The starting design is an 82-residue minibinder with four helices, set against a largely helical surface of a nucleotidyl transferase of the AbiEii/AbiGii toxin family from Legionellales.

Target: MFLHELPDVEELYRIINEETGINESIIEKDYWVMHALWGLQQQHDFELKGGTSLSKGYDLIGRFSEDIDVQVHPEPELDVPTRKNHNKKKHIVRRETFYDDVSANLAIDGLNFERDRDFDDKKMWSAGIRGYYQSCYEPLEGLKEGILFELGFDRTTPFEEKNISSWAYDRALASGENIIDNRALGVKCYQPEYTFVEKLQTISTKYRRYKTDPSFERVNFIRHYYDV

Starting binder: SSKAERVADLVRQIFKAQDEDDEEAVEELKDELVEVLKSLGKDEHKEVLEAIVEVVKEEVPLDAGNDSEIDIIKDEFEEIFS

The predicted pose of the binder on its target:
Amino acid sequence: MFLHELPDVEELYRIINEETGINESIIEKDYWVMHALWGLQQQHDFELKGGTSLSKGYDLIGRFSEDIDVQVHPEPELDVPTRKNHNKKKHIVRRETFYDDVSANLAIDGLNFERDRDFDDKKMWSAGIRGYYQSCYEPLEGLKEGILFELGFDRTTPFEEKNISSWAYDRALASGENIIDNRALGVKCYQPEYTFVEKLQTISTKYRRYKTDPSFERVNFIRHYYDV
Amino acid sequence: SSKAERVADLVRQIFKAQDEDDEEAVEELKDELVEVLKSLGKDEHKEVLEAIVEVVKEEVPLDAGNDSEIDIIKDEFEEIFS
């Protein structure tokens, strides 16, 4: 059975809380995020980036990262228009249809999926899908409901393959529990140095957009102007 | 010259290539910059970060409110390269 199917899974989360001081809701979500990543890996070709790649793939940050940010590679026969010059309405609709199909067809035990259109790019270069699990706990302030998958299309960035696991899976295994191995093995994790360079690129893009559309995030730029 | 000077030059070239919409140049320059960043020893981090911050300040004028972006760059650099 999966770890989340154990009758005493809440006791496991409590034990980890006592050993580490990490809140039980966060330990639970760490498990579900990693289980979701494993499930996505069964169905799609992707590279992992963002905070989860840095924390779980490379052990570079200690804080919990609750989102799954991926670059997906659709099967060629789907003919999804992912080249940068594909900006016609028909191309945008085709990308949107792909994301809708991913959301509708994802089958991961214990998770229910829906589109989170608040995270959609206007031209569908990226999109949101939110996965929901049944929590053992009341909502925790500061912890978002459900798991956000942010999917996008871009060229493959250099990566290293990493084995990714949850705190709960590792602790259960160390205790000799007989559970299904749902670690995400061989995940293509974008190299951290590329993540950093992409941050620099984003800052340049924001400034350029500000120059052409003064309404764009003006508050942040005005604050820096007076603080210097 | 020093790796800090090379990093600063590469960041400026990336920003210029982005402004010119030269996607191929951006990707080539990004690969080169990453190779330099991977080569850094711990004794080189401070000087390189300072060089990066200086280039960002050139790109985002003082009247653009860039302190929070600079703090984010510093935090992420420390997370990745420490």

All structures and outcomes here come from computer prediction, and none has been checked by experiment.

The middle of the interface is hydrophobic. Binder residues Val11 and Phe15 (helix 1), Leu33 (helix 2), Ile52 (helix 3), and Ile73, Phe77, Ile80 and Phe81 (helix 4) cover a patch formed by the target's Phe196, Val197, Leu200 and Ile203. Polar contacts surround it, and the loop after helix 3 lies against the target's Tyr207 and Phe221. Each step makes its swaps in the best design so far, called the reference.

The Val56→Trp/Asp63→Val variant is predicted to perform on par with the reference. On helix 3, tryptophan packs against the target's Leu200 and Ile203, which valine only grazed, while the loop's new valine just reaches Ile203. The binder shifts, however, and its Phe15 leaves Leu200, so the extra bulk may simply trade one contact for another.

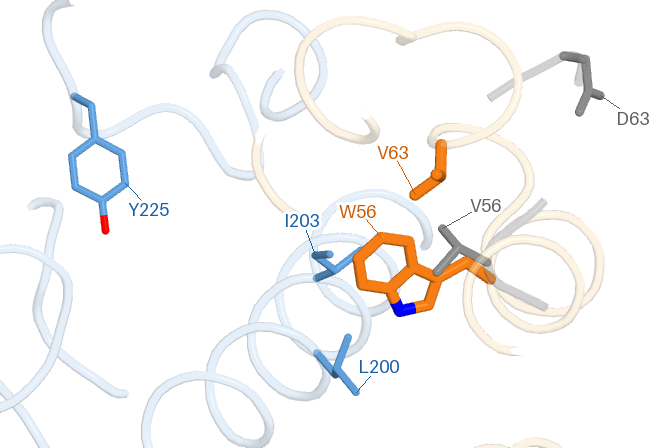
Val56→Trp/Asp63→Val near the target's Leu200, Ile203 and Tyr225, with old side chains gray, new ones orange and target residues blue. These views use one predicted model apiece and draw its polar contacts as dashes; the discussion ignores those that don't recur across predictions.

Predicted affinity following Ala64→Glu/Ile72→Glu is unchanged. Loop position 64 gives up its contact with the target's Phe221. On helix 4, position 72 exchanges packing against the target's Lys199 for a salt bridge; lysine, with its greasy stem and charged tip, can accept either partner.

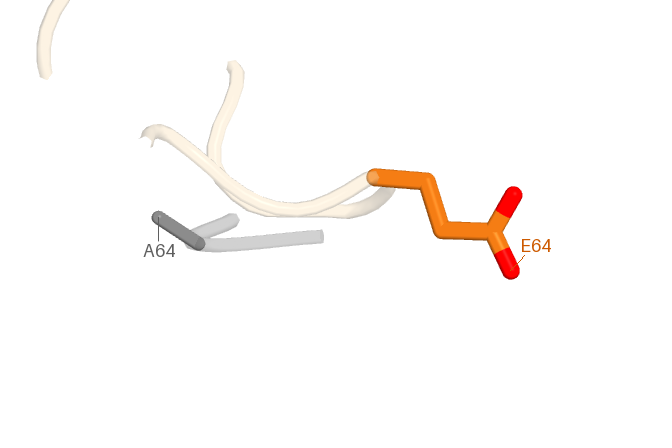
Ala64→Glu, with the old binder laid onto the new pose and no target residue close enough to draw.

For Ala64→Gly/Glu69→Asp, modelled affinity stays level. Glycine also loses the target's Phe221. The shorter acid on helix 4 keeps the target's Ile203 and the salt bridge to Lys206, and adds packing and a hydrogen bond with Tyr207.

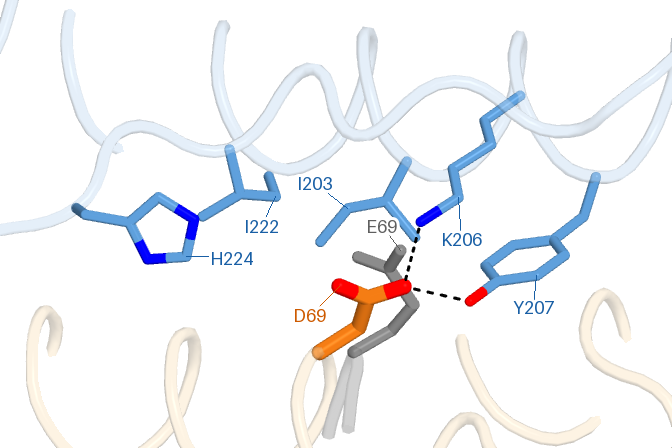
Glu69→Asp among the target's Ile203, Lys206, Tyr207, Ile222 and His224.

With Pro61→Tyr/Glu69→Asn in place, the target is predicted to be engaged as well as by the reference. The loop tyrosine only brushes the target's Tyr207, where proline packed. Neutral asparagine keeps Ile203 but loses the bridge to Lys206, which therefore looks dispensable.

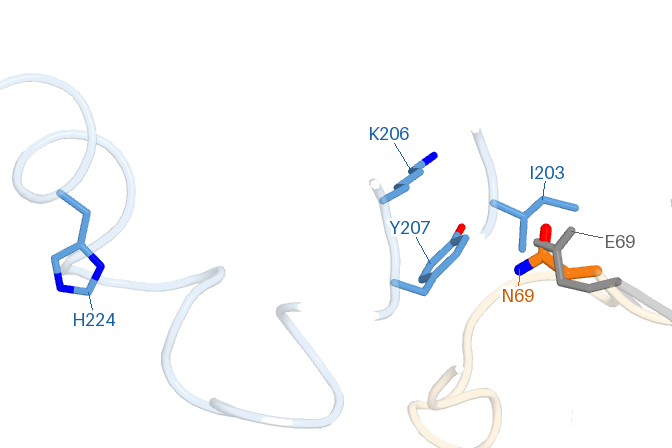
Glu69→Asn beside the target's Ile203, Lys206, Tyr207 and His224.

Introduced into the reference, Glu59→Arg/Ala64→Glu produces no net change in computed binding. At the end of helix 3, glutamate hardly reached the target, whereas arginine packs on its Ser204 and hydrogen bonds to it. Position 64 again lets go of the target's Phe221.

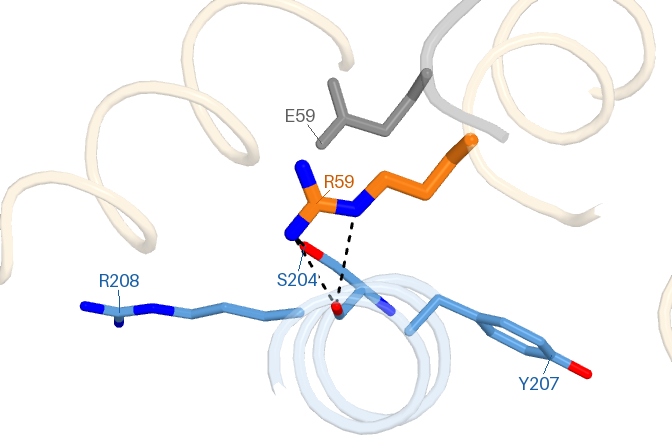
Glu59→Arg near the target's Ser204, Tyr207 and Arg208.

Introducing Lys38→Asp/Gly65→Ala leaves predicted affinity where it was. On helix 2, aspartate loses lysine's hydrogen bond to the target's Gln191 and brings a like charge close to Glu193. The expected repulsion has no visible cost, and the contacts do not say why. Loop position 65 remains marginal.

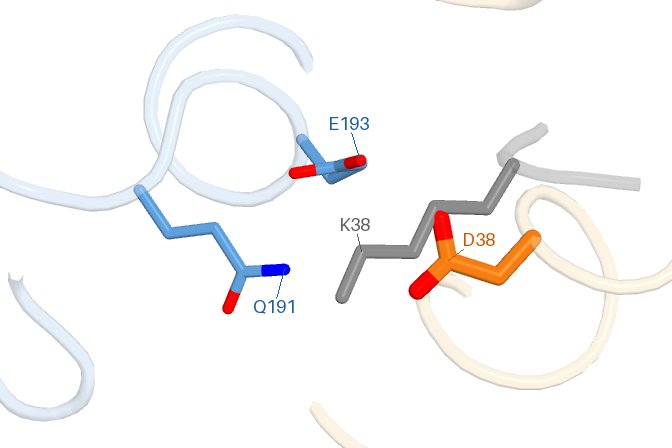
Lys38→Asp beside the target's Gln191 and Glu193.

The Val11→Ala/Phe77→Ile variant performs worse than the reference in the prediction. Alanine no longer reaches the target's Leu200, although isoleucine still touches Phe196. The pose moves, and the binder's Ile52 also comes off Leu200. Shrinking two central side chains probably leaves the patch underfilled, but their shares cannot be separated.

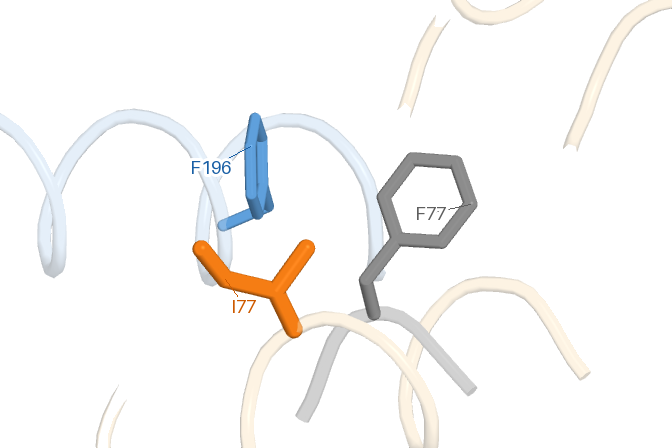
Phe77→Ile against the target's Phe196.

Computed affinity after Lys30→Arg/Asp63→Glu turns out unchanged. Arginine on helix 2 keeps the packing on the target's Tyr194 and Val197, but replaces lysine's links to Glu198 and Gln201 with a hydrogen bond to Thr157. Neither acid at loop position 63 makes a steady contact.

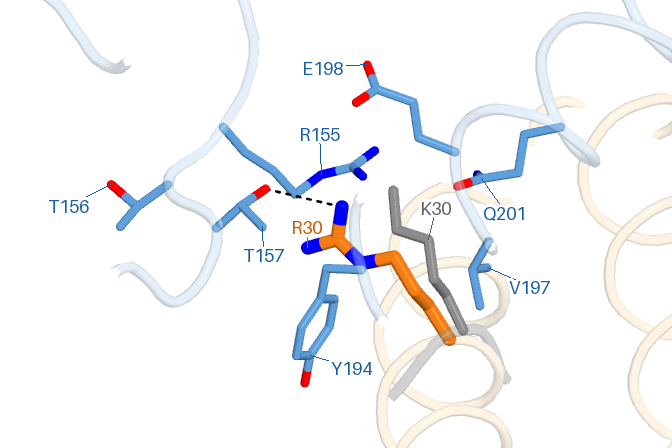
Lys30→Arg among the target's Arg155, Thr157, Tyr194, Val197, Glu198 and Gln201.

For Val26→Ala/Phe81→Asn, predicted affinity falls. Position 26 on helix 2 only skims the target's Gln201, before and after. Phe81 packed on the target's Glu193 and Phe196, and the small, polar asparagine holds neither, which makes the missing ring the likelier cause.

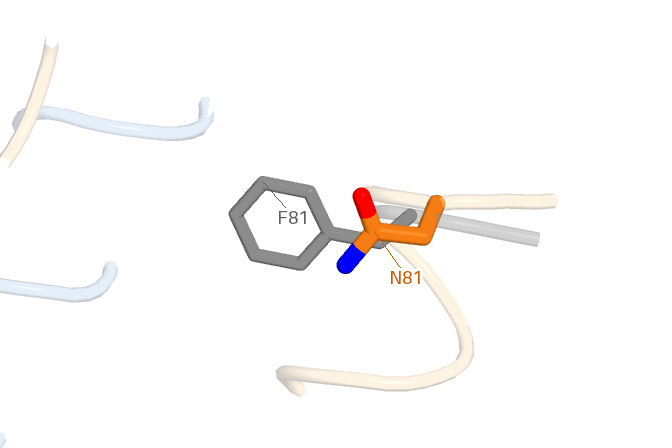
Phe81→Asn, with the old binder laid onto the new pose and no target residue within drawing range.

With Glu23→Asp/Gly65→Glu, the binder is expected to engage the target as well as the reference does. The shorter acid on helix 2 loses its salt bridge to the target's Lys84, and the loop glutamate finds no partner. This outlying bridge seems to contribute little.

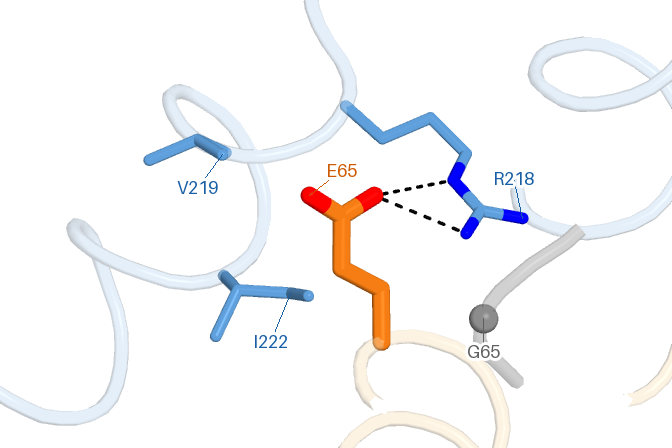
Gly65→Glu near the target's Arg218, Val219 and Ile222, with the old binder laid onto the new pose.

Placed in the reference, Gln18→Met/Glu27→Asp produces a predicted gain in binding. Methionine on helix 1 gives up glutamine's hydrogen bonds to the target's Thr205 and the backbone of Gln201, but still packs on Gln201. On helix 2, Glu27 barely met the target's Arg155, whereas aspartate packs against it and forms a salt bridge, as the binder's Asp31 now does too. Arginine's broad charged group suits paired carboxylates, a plausible source of the gain, although methionine may also help. This variant becomes the reference.

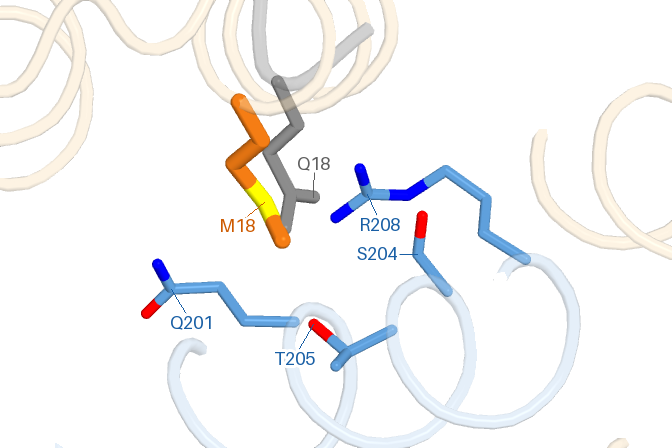
Gln18→Met beside the target's Gln201, Ser204, Thr205 and Arg208.

Introducing Ile72→Glu/Asp75→Glu leaves modelled affinity unchanged. Position 72 again trades packing for a salt bridge with the target's Lys199, and Glu75 reaches the target's Arg63, which aspartate did not. New ion pairs need not pay, perhaps because their charges are already well satisfied by water.

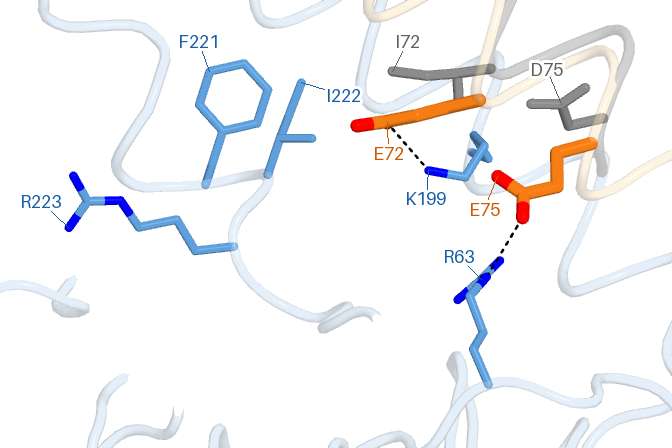
Ile72→Glu/Asp75→Glu near the target's Arg63, Lys199, Phe221, Ile222 and Arg223.

The Leu33→Lys/Phe81→Tyr variant is predicted to perform far worse than the reference. Lysine still lies on the target's Val197 and hydrogen bonds to Gln201, but it brings a charge to the hydrophobic patch. Tyrosine hydrogen bonds to the target's Glu193 and loses the packing on that residue and Phe196. The binder shifts, taking its Phe15 off Leu200. Either swap could be responsible, and the new hydrogen bonds apparently cannot replace nonpolar fit.

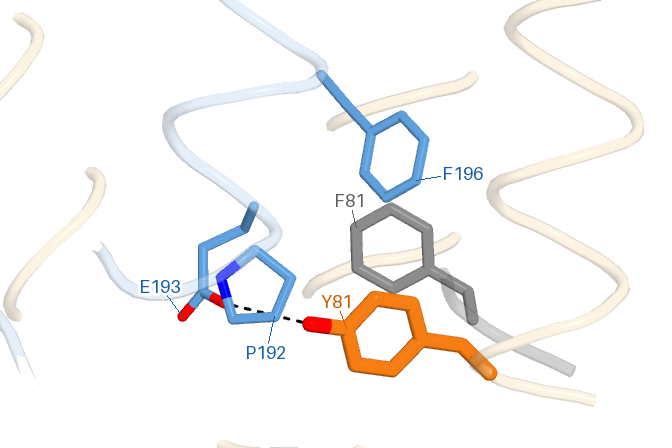
Phe81→Tyr beside the target's Pro192, Glu193 and Phe196.

Predicted affinity following Ile73→Ser/Glu76→Phe is much lower. On helix 4, Ile73 spanned the target's Phe196, Leu200 and Ile203, and serine loses them all. Phenylalanine keeps glutamate's packing on Phe196 and Lys199 and adds the target's Leu54, but the pose changes. Removing the central isoleucine is the natural suspect, though the bulky ring could also displace the helix.

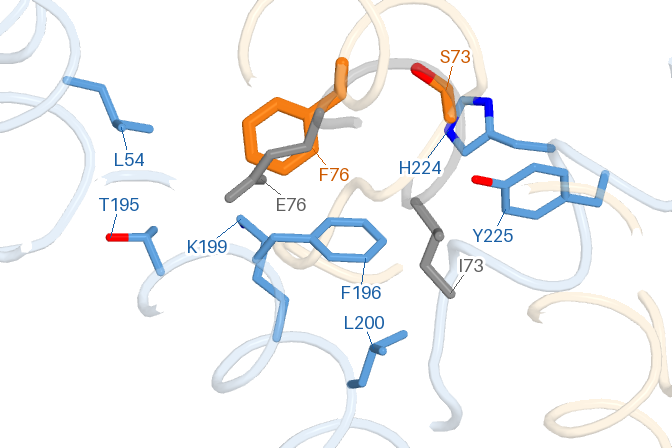
Ile73→Ser/Glu76→Phe among the target's Leu54, Phe196, Lys199, Leu200, His224 and Tyr225.

For Ile14→Glu/Ile72→Thr, computed affinity holds level. Glutamate on helix 1 hydrogen bonds to the target's Gln201, which isoleucine only brushed. Threonine packs on the target's Lys199 as its predecessor did, again suggesting a tolerant position.

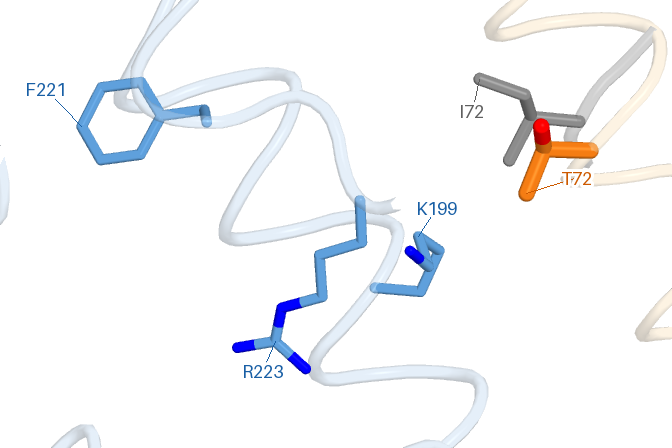
Ile72→Thr near the target's Lys199, Phe221 and Arg223.

With Ala64→Glu/Glu79→Ala in place, the target is engaged better in the prediction than by the reference. Position 64 loses its contact, by now with the target's Tyr207. On helix 4, alanine gives up the salt bridge to the target's Arg63 but packs on Leu60 as well as Ile61, and the binder's Asp75 takes over the bridge. A small nonpolar side chain may let the helix settle against this target loop. Ala64→Glu brought no gain in earlier pairings, which points toward Ala79 without isolating it. Both swaps enter the reference.

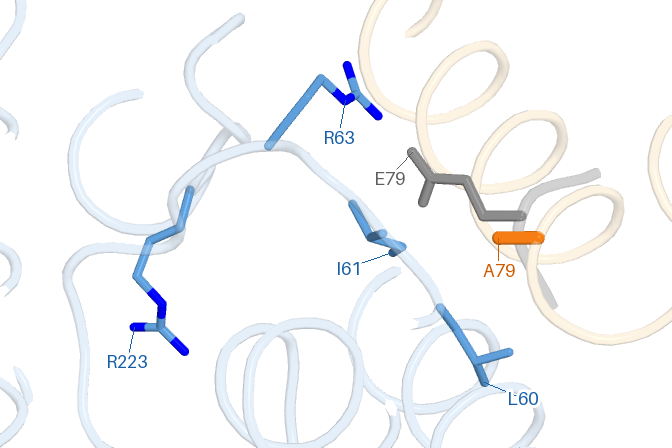
Glu79→Ala beside the target's Leu60, Ile61, Arg63 and Arg223.

Added to the reference, Lys38→Glu/Glu64→Asp produces no net change in predicted binding. Glutamate keeps the hydrogen bond to the target's Gln191, and an acid next to Glu193 is once more tolerated. Position 64 stays clear of the target.

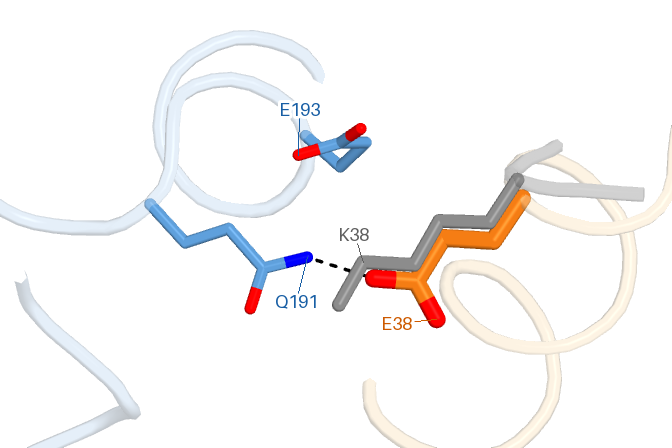
Lys38→Glu beside the target's Gln191 and Glu193.

Introducing Asp19→Glu/Leu33→Ile leaves expected affinity the same. The longer acid on helix 1 packs on the target's Arg208, which aspartate only grazed in this reference. Isoleucine preserves leucine's nonpolar contact with the target's Val197.

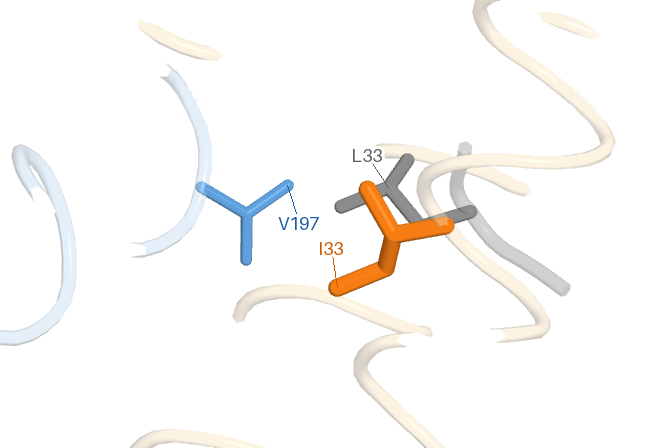
Leu33→Ile against the target's Val197.

The best design overall carries Gln18→Met/Glu27→Asp/Ala64→Glu/Glu79→Ala. Its interface is modelled with confidence, and it is predicted to bind far better than the start.

Final binder: SSKAERVADLVRQIFKAMDEDDEEAVDELKDELVEVLKSLGKDEHKEVLEAIVEVVKEEVPLDEGNDSEIDIIKDEFEAIFS

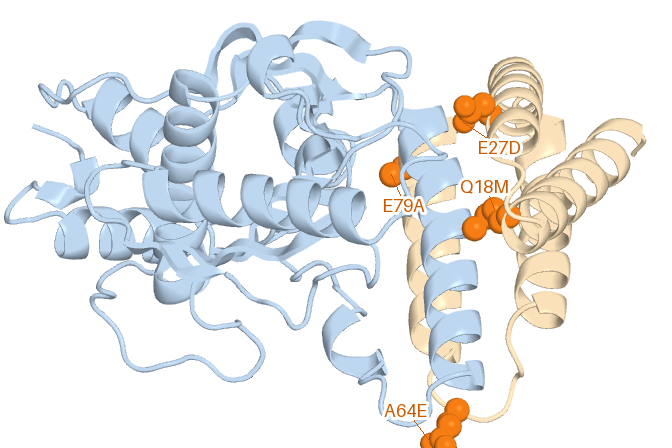
The final complex, with the target pale blue, the binder pale orange and side chains that differ from the start as orange spheres.

The predictions favor, above all, full nonpolar coverage of the target's Phe196, Val197, Leu200 and Ile203. In the binder this means aliphatic side chains at 11, 52, 73 and 80, leucine or isoleucine at 33, and phenylalanine at 15, 77 and 81. Around that center, they favor aspartates at 27 and 31 facing the target's Arg155, methionine at 18 against Gln201, and alanine at 79 against Leu60 and Ile61, with Asp75 meeting Arg63. Since the swaps came in pairs, these individual assignments remain inferences.

Binder positions 38, 69 and 72 and the loop after helix 3 accept varied chemistry, and extra polar contacts there bring no predicted gain. What the predictions disfavor is shrinking the central side chains or making them polar: every pair that did so at binder position 11, 33, 73, 77 or 81 lost ground, even when it added hydrogen bonds or packing nearby.